Single-residue variants of a minibinder against a putative Hpt domain protein

The target was a putative Hpt domain protein from Clostridia.

Target sequence: MELKTFYENLGADYNIVLRRLLRESLIYKYLNMLIKDPSFETLQNAVESEDFEEIFRAAHTIKGMALNLELPPLAAAASDLTEYLRYITSGEADISVVKEKYEKIRNEYETVLKLME

Starting binder sequence: MSQEQIERLAAQLREILESPSNDLEAAKAVVRQAATLEALWRLAKTVAEVAIAAMENGDGSEATKRKDQYFFEVFDFIGYRVADQ

In silico complex, binder last:
Amino acid sequence: MELKTFYENLGADYNIVLRRLLRESLIYKYLNMLIKDPSFETLQNAVESEDFEEIFRAAHTIKGMALNLELPPLAAAASDLTEYLRYITSGEADISVVKEKYEKIRNEYETVLKLME
Amino acid sequence: MSQEQIERLAAQLREILESPSNDLEAAKAVVRQAATLEALWRLAKTVAEVAIAAMENGDGSEATKRKDQYFFEVFDFIGYRVADQ
Repeated sequence: MELKTFYENLGADYNIVLRRLLRESLIYKYLNMLIKDPSFETLQNAVESEDFEEIFRAAHTIKGMALNLELPPLAAAASDLTEYLRYITSGEADISVVKEKYEKIRNEYETVLKLME
Repeated sequence: MSQEQIERLAAQLREILESPSNDLEAAKAVVRQAATLEALWRLAKTVAEVAIAAMENGDGSEATKRKDQYFFEVFDFIGYRVADQ
């Protein structure tokens, strides 16, 4: 799929990522490295073990990758989870809320995977 | 941060990235000195410039792949700091 079409399907501004990364070949390379990054598995495992500090760190890493590569739906889903956890003590976090926000991240990640096929 | 300070960080990062050594901790130490979003984006551009030059000279070897991963890890750390903003 053409990169411009890929970004349009996400509702993102292709020109922003092109100005940031300078070449389509680098954008392709870094998108492939993002989808293979272990942070997504790390996040899944942290949610399963209810490790809220690790959930925050993994989601924050995913947010940064998504912002760098101009993936607004993924960045927003990751931000939603990090902001829920940022101001809440671990004893007050609701695991079912965390799982709902995690599912949004997983869905956006799968959308990126599907569009890159 | 002044523009002069930002460009000094960019030059330091470039020197580290262009080194034969894949010194991730040295690169992260420079990134940690970026105090503003503007500085972080300038460092991201430095990573992109070095990565593009490396791709144009790359030969598909395992050393080239390790260099690619190193550059991506530095880029990712910049993103981690951007996400803090």

All structures and binding effects described here were predicted by computation, and none was measured.

Gln69Tyr was predicted to make the binder bind far worse than the starting design did. Gln69, in the binder's helix 4, had rested against target Met33, whereas the tyrosine only grazed that residue. This small difference did not readily explain so large a drop, and the starting design was kept.

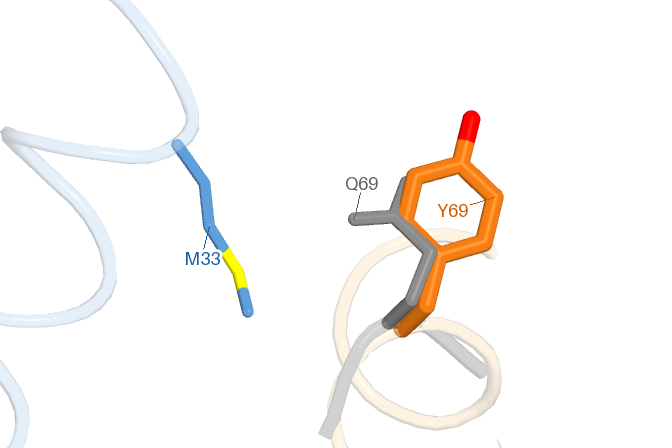
Gln69Tyr beside target Met33, with the old side chain in gray, the new one in orange and the target in blue. These views use one predicted model apiece and draw its polar contacts as dashes; the description keeps to bonds found in a majority of the models.

Relative to the starting design, Trp41Arg made the modelled interaction far stronger. The tryptophan, in binder helix 3, had lain against target Arg20. The arginine formed a hydrogen bond to target Asn68, and binder Phe72 gained a contact with target Met65. A flexible hydrogen-bond donor may have suited this polar spot better than a rigid ring, even with the like charge of Arg20 nearby. This variant became the best design so far.

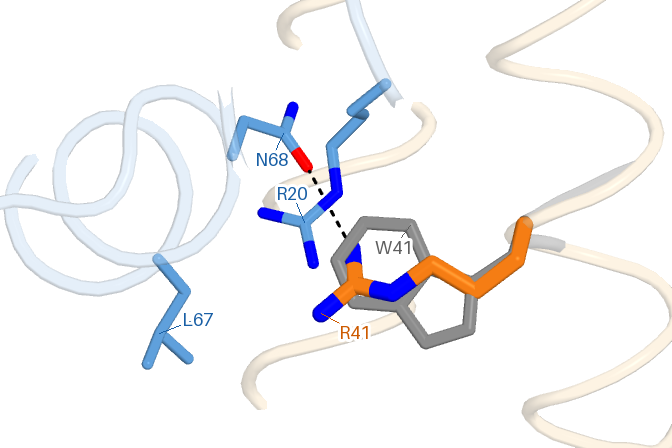
Trp41Arg with target Arg20, Leu67 and Asn68.

The Tyr80Ser swap hurt predicted binding and was discarded. In binder helix 4, the tyrosine had covered target His60 and Thr61, while the serine scarcely reached target His60 and Gly64. A salt bridge from binder Glu56 to target Arg23 also disappeared. The likeliest cause was the loss of the ring's broad packing surface.

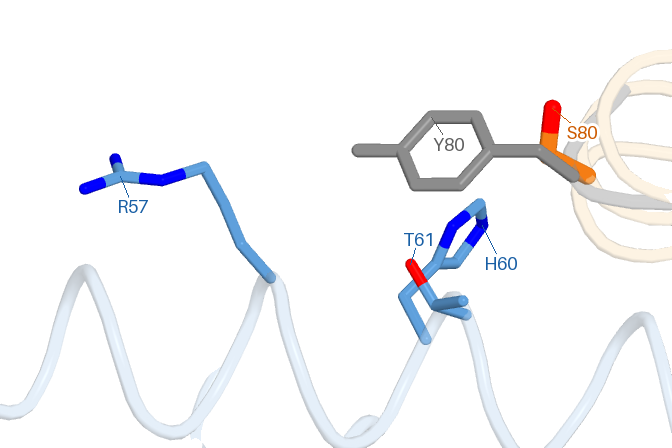
Tyr80Ser with target Arg57, His60 and Thr61.

The computation placed Ala83Ile far below the best design so far. Ala83, near the end of binder helix 4, had nestled against target His60 and Lys63, with a backbone hydrogen bond to the latter. Isoleucine lost these contacts and met target Gly64 and Leu67 instead, and binder Asp76 came away from target Met65. The branched side chain was probably too bulky for so close an approach, and alanine was retained.

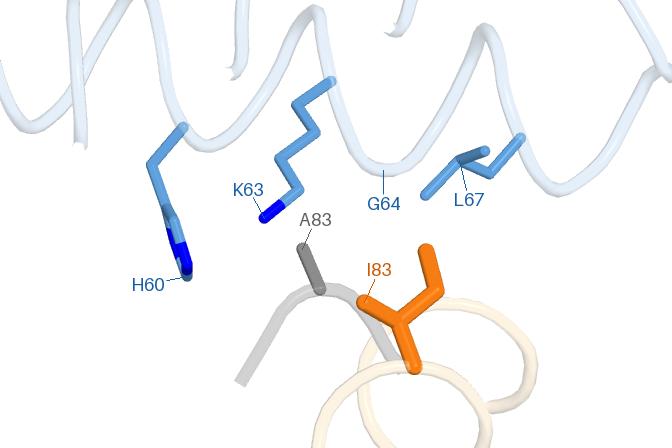
Ala83Ile with target His60, Lys63, Gly64 and Leu67.

Against the best design so far, Ala51Met was predicted to give a much poorer binder, and it was not kept. Both side chains reached from binder helix 3 to target Leu26, but the contacts of helix 4 shifted. Binder Gln69 left target Met33, binder Phe72 exchanged target Met65 for Lys29, and binder Asp76 gained a hydrogen bond to target Tyr30. The longer methionine may have acted as a wedge where a methyl group already filled the space.

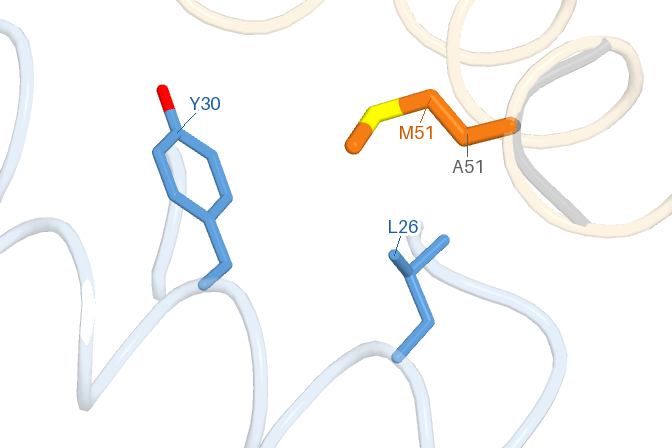
Ala51Met with target Leu26 and Tyr30.

In the model, the Ile52Val variant seemed to bind about as strongly as the best design so far. The shorter valine, in binder helix 3, still touched target Arg23 and Leu26 but no longer reached target Leu22, which binder Glu49 now contacted. That exchange may have offset the missing carbon. Isoleucine stayed.

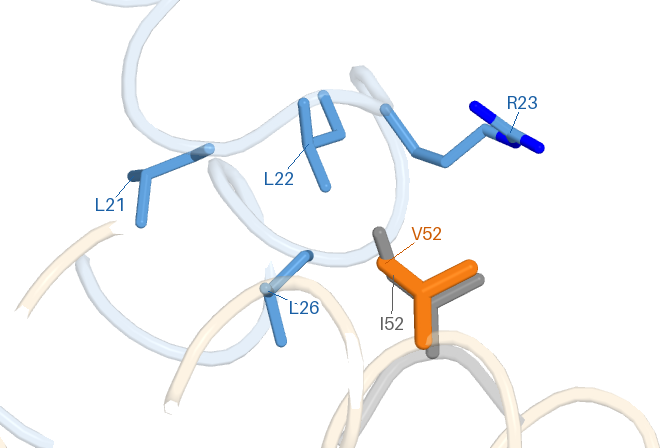
Ile52Val with target Leu21, Leu22, Arg23 and Leu26.

Asp68Glu made no appreciable difference to how well the binder was predicted to bind, and it was not adopted. Either acid, in binder helix 4, lay against target Lys29 and formed a salt bridge with it. Binder Glu56 lost its bridge to target Arg23 and binder Phe72 its contact with target Met65, which suggested that neither interaction was essential.

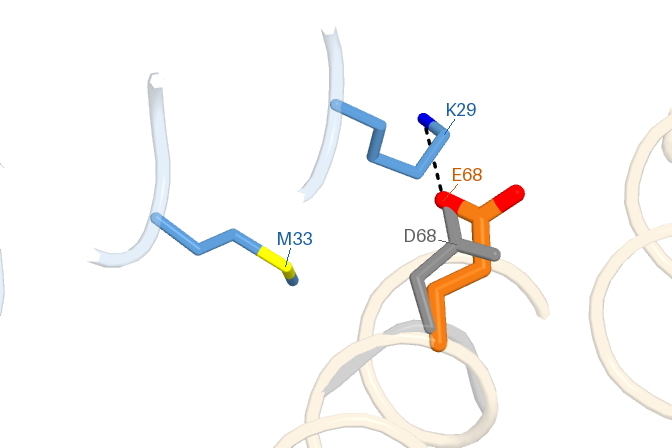
Asp68Glu with target Lys29 and Met33.

Compared with the best design so far, Ala83Leu made the computed interaction far weaker and was rejected. Leucine settled only against target Leu67, giving up the alanine's contacts with target His60 and Lys63 along with the backbone hydrogen bond. The changes elsewhere matched those seen with isoleucine. Similar results from two differently branched side chains pointed to size as the problem, since extra hydrophobic surface is of little use if it holds the helix away from its partner.

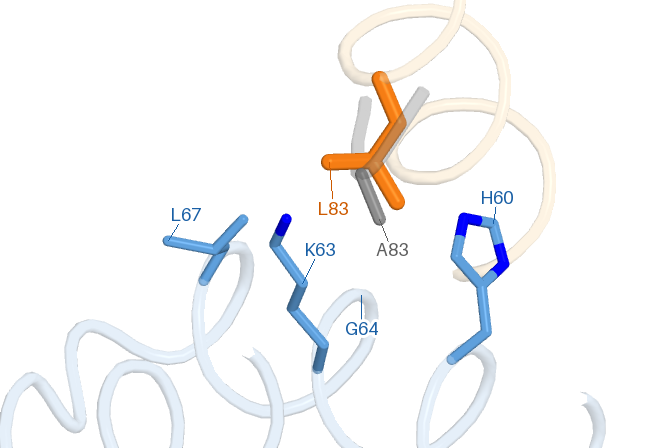
Ala83Leu with target His60, Lys63, Gly64 and Leu67.

The Asp76Lys swap helped predicted binding. The aspartate, in binder helix 4, had touched target Met65 but placed a negative charge near target Asp37. Lysine preserved the Met65 contact, lay against Asp37 and formed a salt bridge with it. Turning repulsion into attraction plausibly explained the gain, although binder Glu73 now sat near the same target acid. Binder Lys45 also replaced Ala48 in contacting target Leu22. The swap was carried forward together with Trp41Arg.

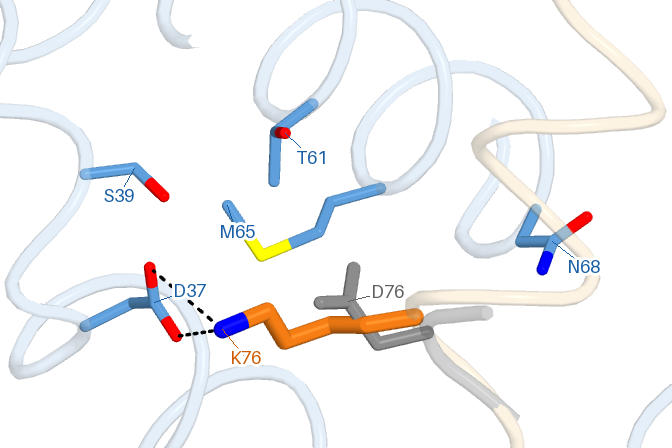
Asp76Lys with target Asp37, Ser39, Thr61, Met65 and Asn68.

The prediction put Tyr80Phe roughly level with the best design so far. Phenylalanine covered target His60 and Thr61 as tyrosine had, and added a backbone hydrogen bond to His60. Taken with the serine variant, this implied that the ring mattered and its hydroxyl was dispensable. Tyrosine was retained.

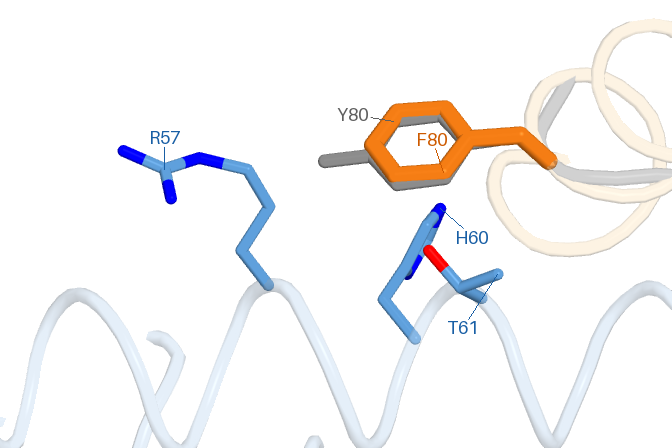
Tyr80Phe with target Arg57, His60 and Thr61.

Gln69Trp was predicted to leave binding essentially unchanged from the best design so far. Tryptophan leaned on target Met33, as glutamine had, and found no additional partner. Its larger surface apparently went unused, and the swap was set aside.

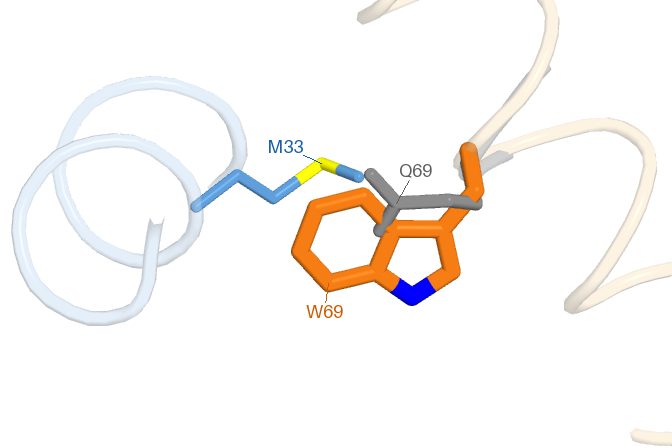
Gln69Trp beside target Met33.

The Ala48Ile variant appeared to match the best design so far in computed binding strength. From binder helix 3, alanine had touched only target Leu21, whereas isoleucine also reached target Arg20, Leu22 and Leu26. Binder Lys76 gained target Thr61, but binder Lys45 and Gln69 lost target Leu22 and Met33, respectively. The site seemed to have room for a larger group, with gains and losses perhaps cancelling. Alanine stayed.

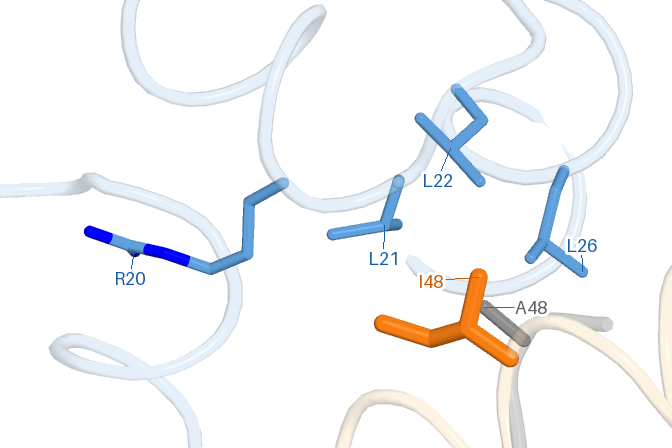
Ala48Ile with target Arg20, Leu21, Leu22 and Leu26.

With Phe72Trp, the binder was expected to bind much as before. Phe72, in binder helix 4, had sat in a hydrophobic patch formed by target Tyr30, Met33, Leu34 and Met65. Tryptophan kept these partners, reached target Leu69 and hydrogen-bonded to target Asp37. However, binder Asp68 and Gln69 no longer rested against target Lys29 and Met33, so the larger ring may have gained at its neighbours' expense. It was not carried forward.

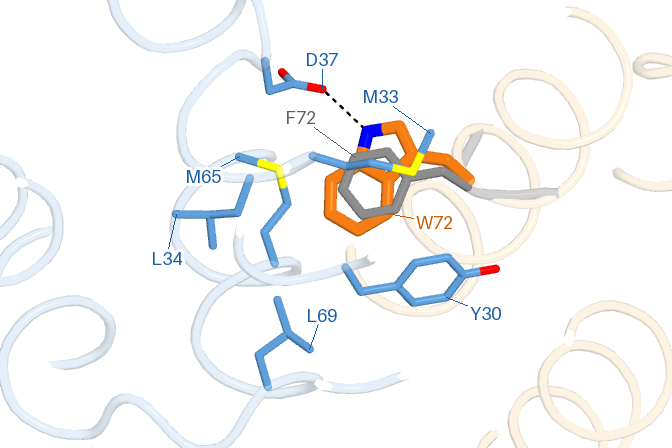
Phe72Trp with target Tyr30, Met33, Leu34, Asp37, Met65 and Leu69.

Asp68Glu, repeated now that the best design so far carried Lys76, made the modelled interaction neither clearly stronger nor weaker. The packing and salt bridge with target Lys29 again survived, this time without changes elsewhere. The flexible target lysine could presumably accommodate either length of acid. Aspartate was kept.

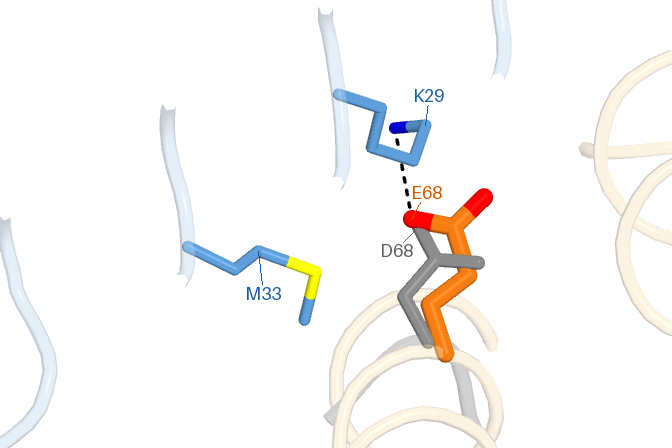
Asp68Glu with target Lys29 and Met33.

The Lys76Arg swap was about neutral for predicted binding. Arginine maintained the salt bridge with target Asp37 and the contact with target Met65, and also touched target Thr61. Binder Glu73 was no longer close to Asp37. A positive charge on a long side chain seemed to be the useful feature, which lysine already supplied, and lysine remained.

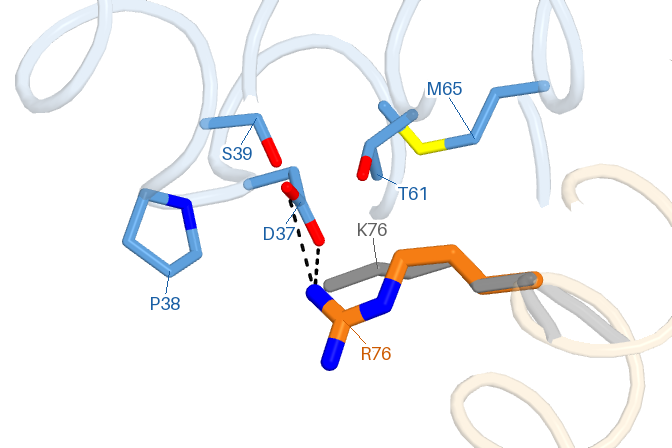
Lys76Arg with target Asp37, Pro38, Ser39, Thr61 and Met65.

The computation ranked Gly79Met below the best design so far. Glycine, in binder helix 4, had only brushed target Gly64 and Asn68, and methionine pressed against both. Meanwhile, binder Phe75 lost its backbone hydrogen bond to target Asn68 and its contact with target Leu69, and binder Phe72 lost target Leu34. The added side chain probably propped the helix away from the target, loosening both rings. Glycine was retained.

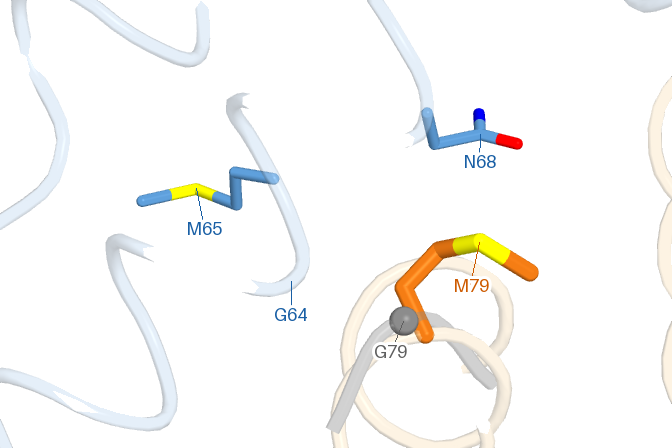
Gly79Met with target Gly64, Met65 and Asn68.

Against the best design so far, Asp84Ser was predicted to give a comparable binder. Serine, at the end of binder helix 4, preserved the aspartate's hydrogen bond to target His60, and binder Lys76 picked up target Thr61. The negative charge therefore appeared unnecessary, but the swap was not adopted.

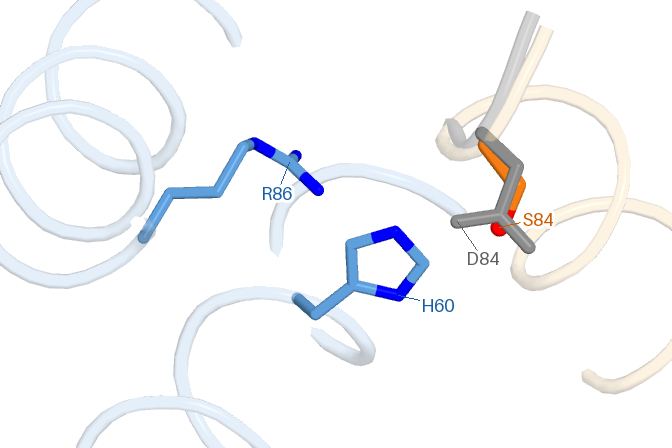
Asp84Ser with target His60 and Arg86.

The Gln69Tyr variant, now made with Arg41 and Lys76 in the binder, seemed in the model to bind about as strongly as the best design so far. This time tyrosine held the contact with target Met33 that glutamine made. The contrast with its large penalty in the starting design suggested that its effect depended on the rest of the interface. Glutamine stayed.

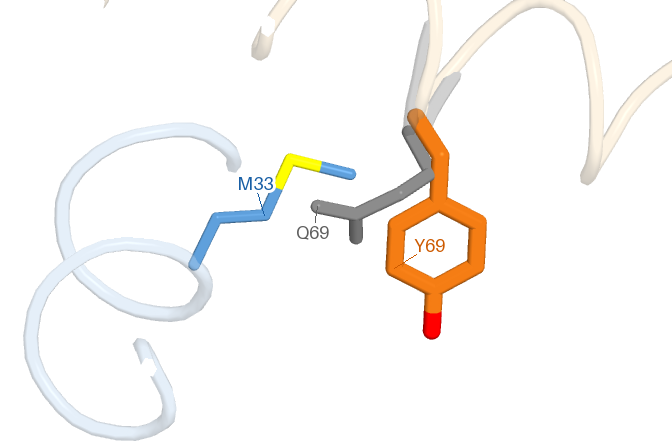
Gln69Tyr beside target Met33.

The best design overall was Trp41Arg+Asp76Lys. It was predicted to bind far better than the starting design, and its interface was modelled with confidence.

Final binder sequence: MSQEQIERLAAQLREILESPSNDLEAAKAVVRQAATLEALRRLAKTVAEVAIAAMENGDGSEATKRKDQYFFEVFKFIGYRVADQ

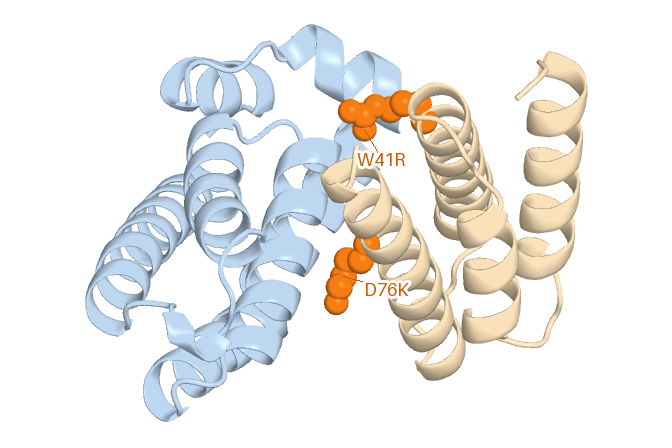
The final complex, with the target in pale blue, the binder in pale orange and the side chains of Trp41Arg+Asp76Lys as orange spheres.

Overall, the predictions favored a binder that laid helices 3 and 4 across the target's hydrophobic surface. Binder Ala48, Ala51, Ile52 and Met55 covered the region around target Leu21, Leu22 and Leu26, while binder Phe72 and Phe75 occupied the region around target Tyr30, although Met55 and Phe75 were never varied. An aromatic ring was preferred at binder position 80, against target His60 and Thr61. Among the binder's polar contacts, the predictions favored arginine over tryptophan at 41, within reach of target Asn68, and lysine or arginine at 76, opposite target Asp37. Either acid served at 68, opposite target Lys29, and either aspartate or serine at 84, beside target His60.

The predictions disfavored an acid at binder position 76, loss of the ring at 80 and added bulk where the two proteins already lay close. Binder Ala51, Gly79 and Ala83 were best left small. Larger side chains could be tolerated at binder positions 48 and 72, and at 69 in the final background, but the extra surface brought no predicted gain in binding.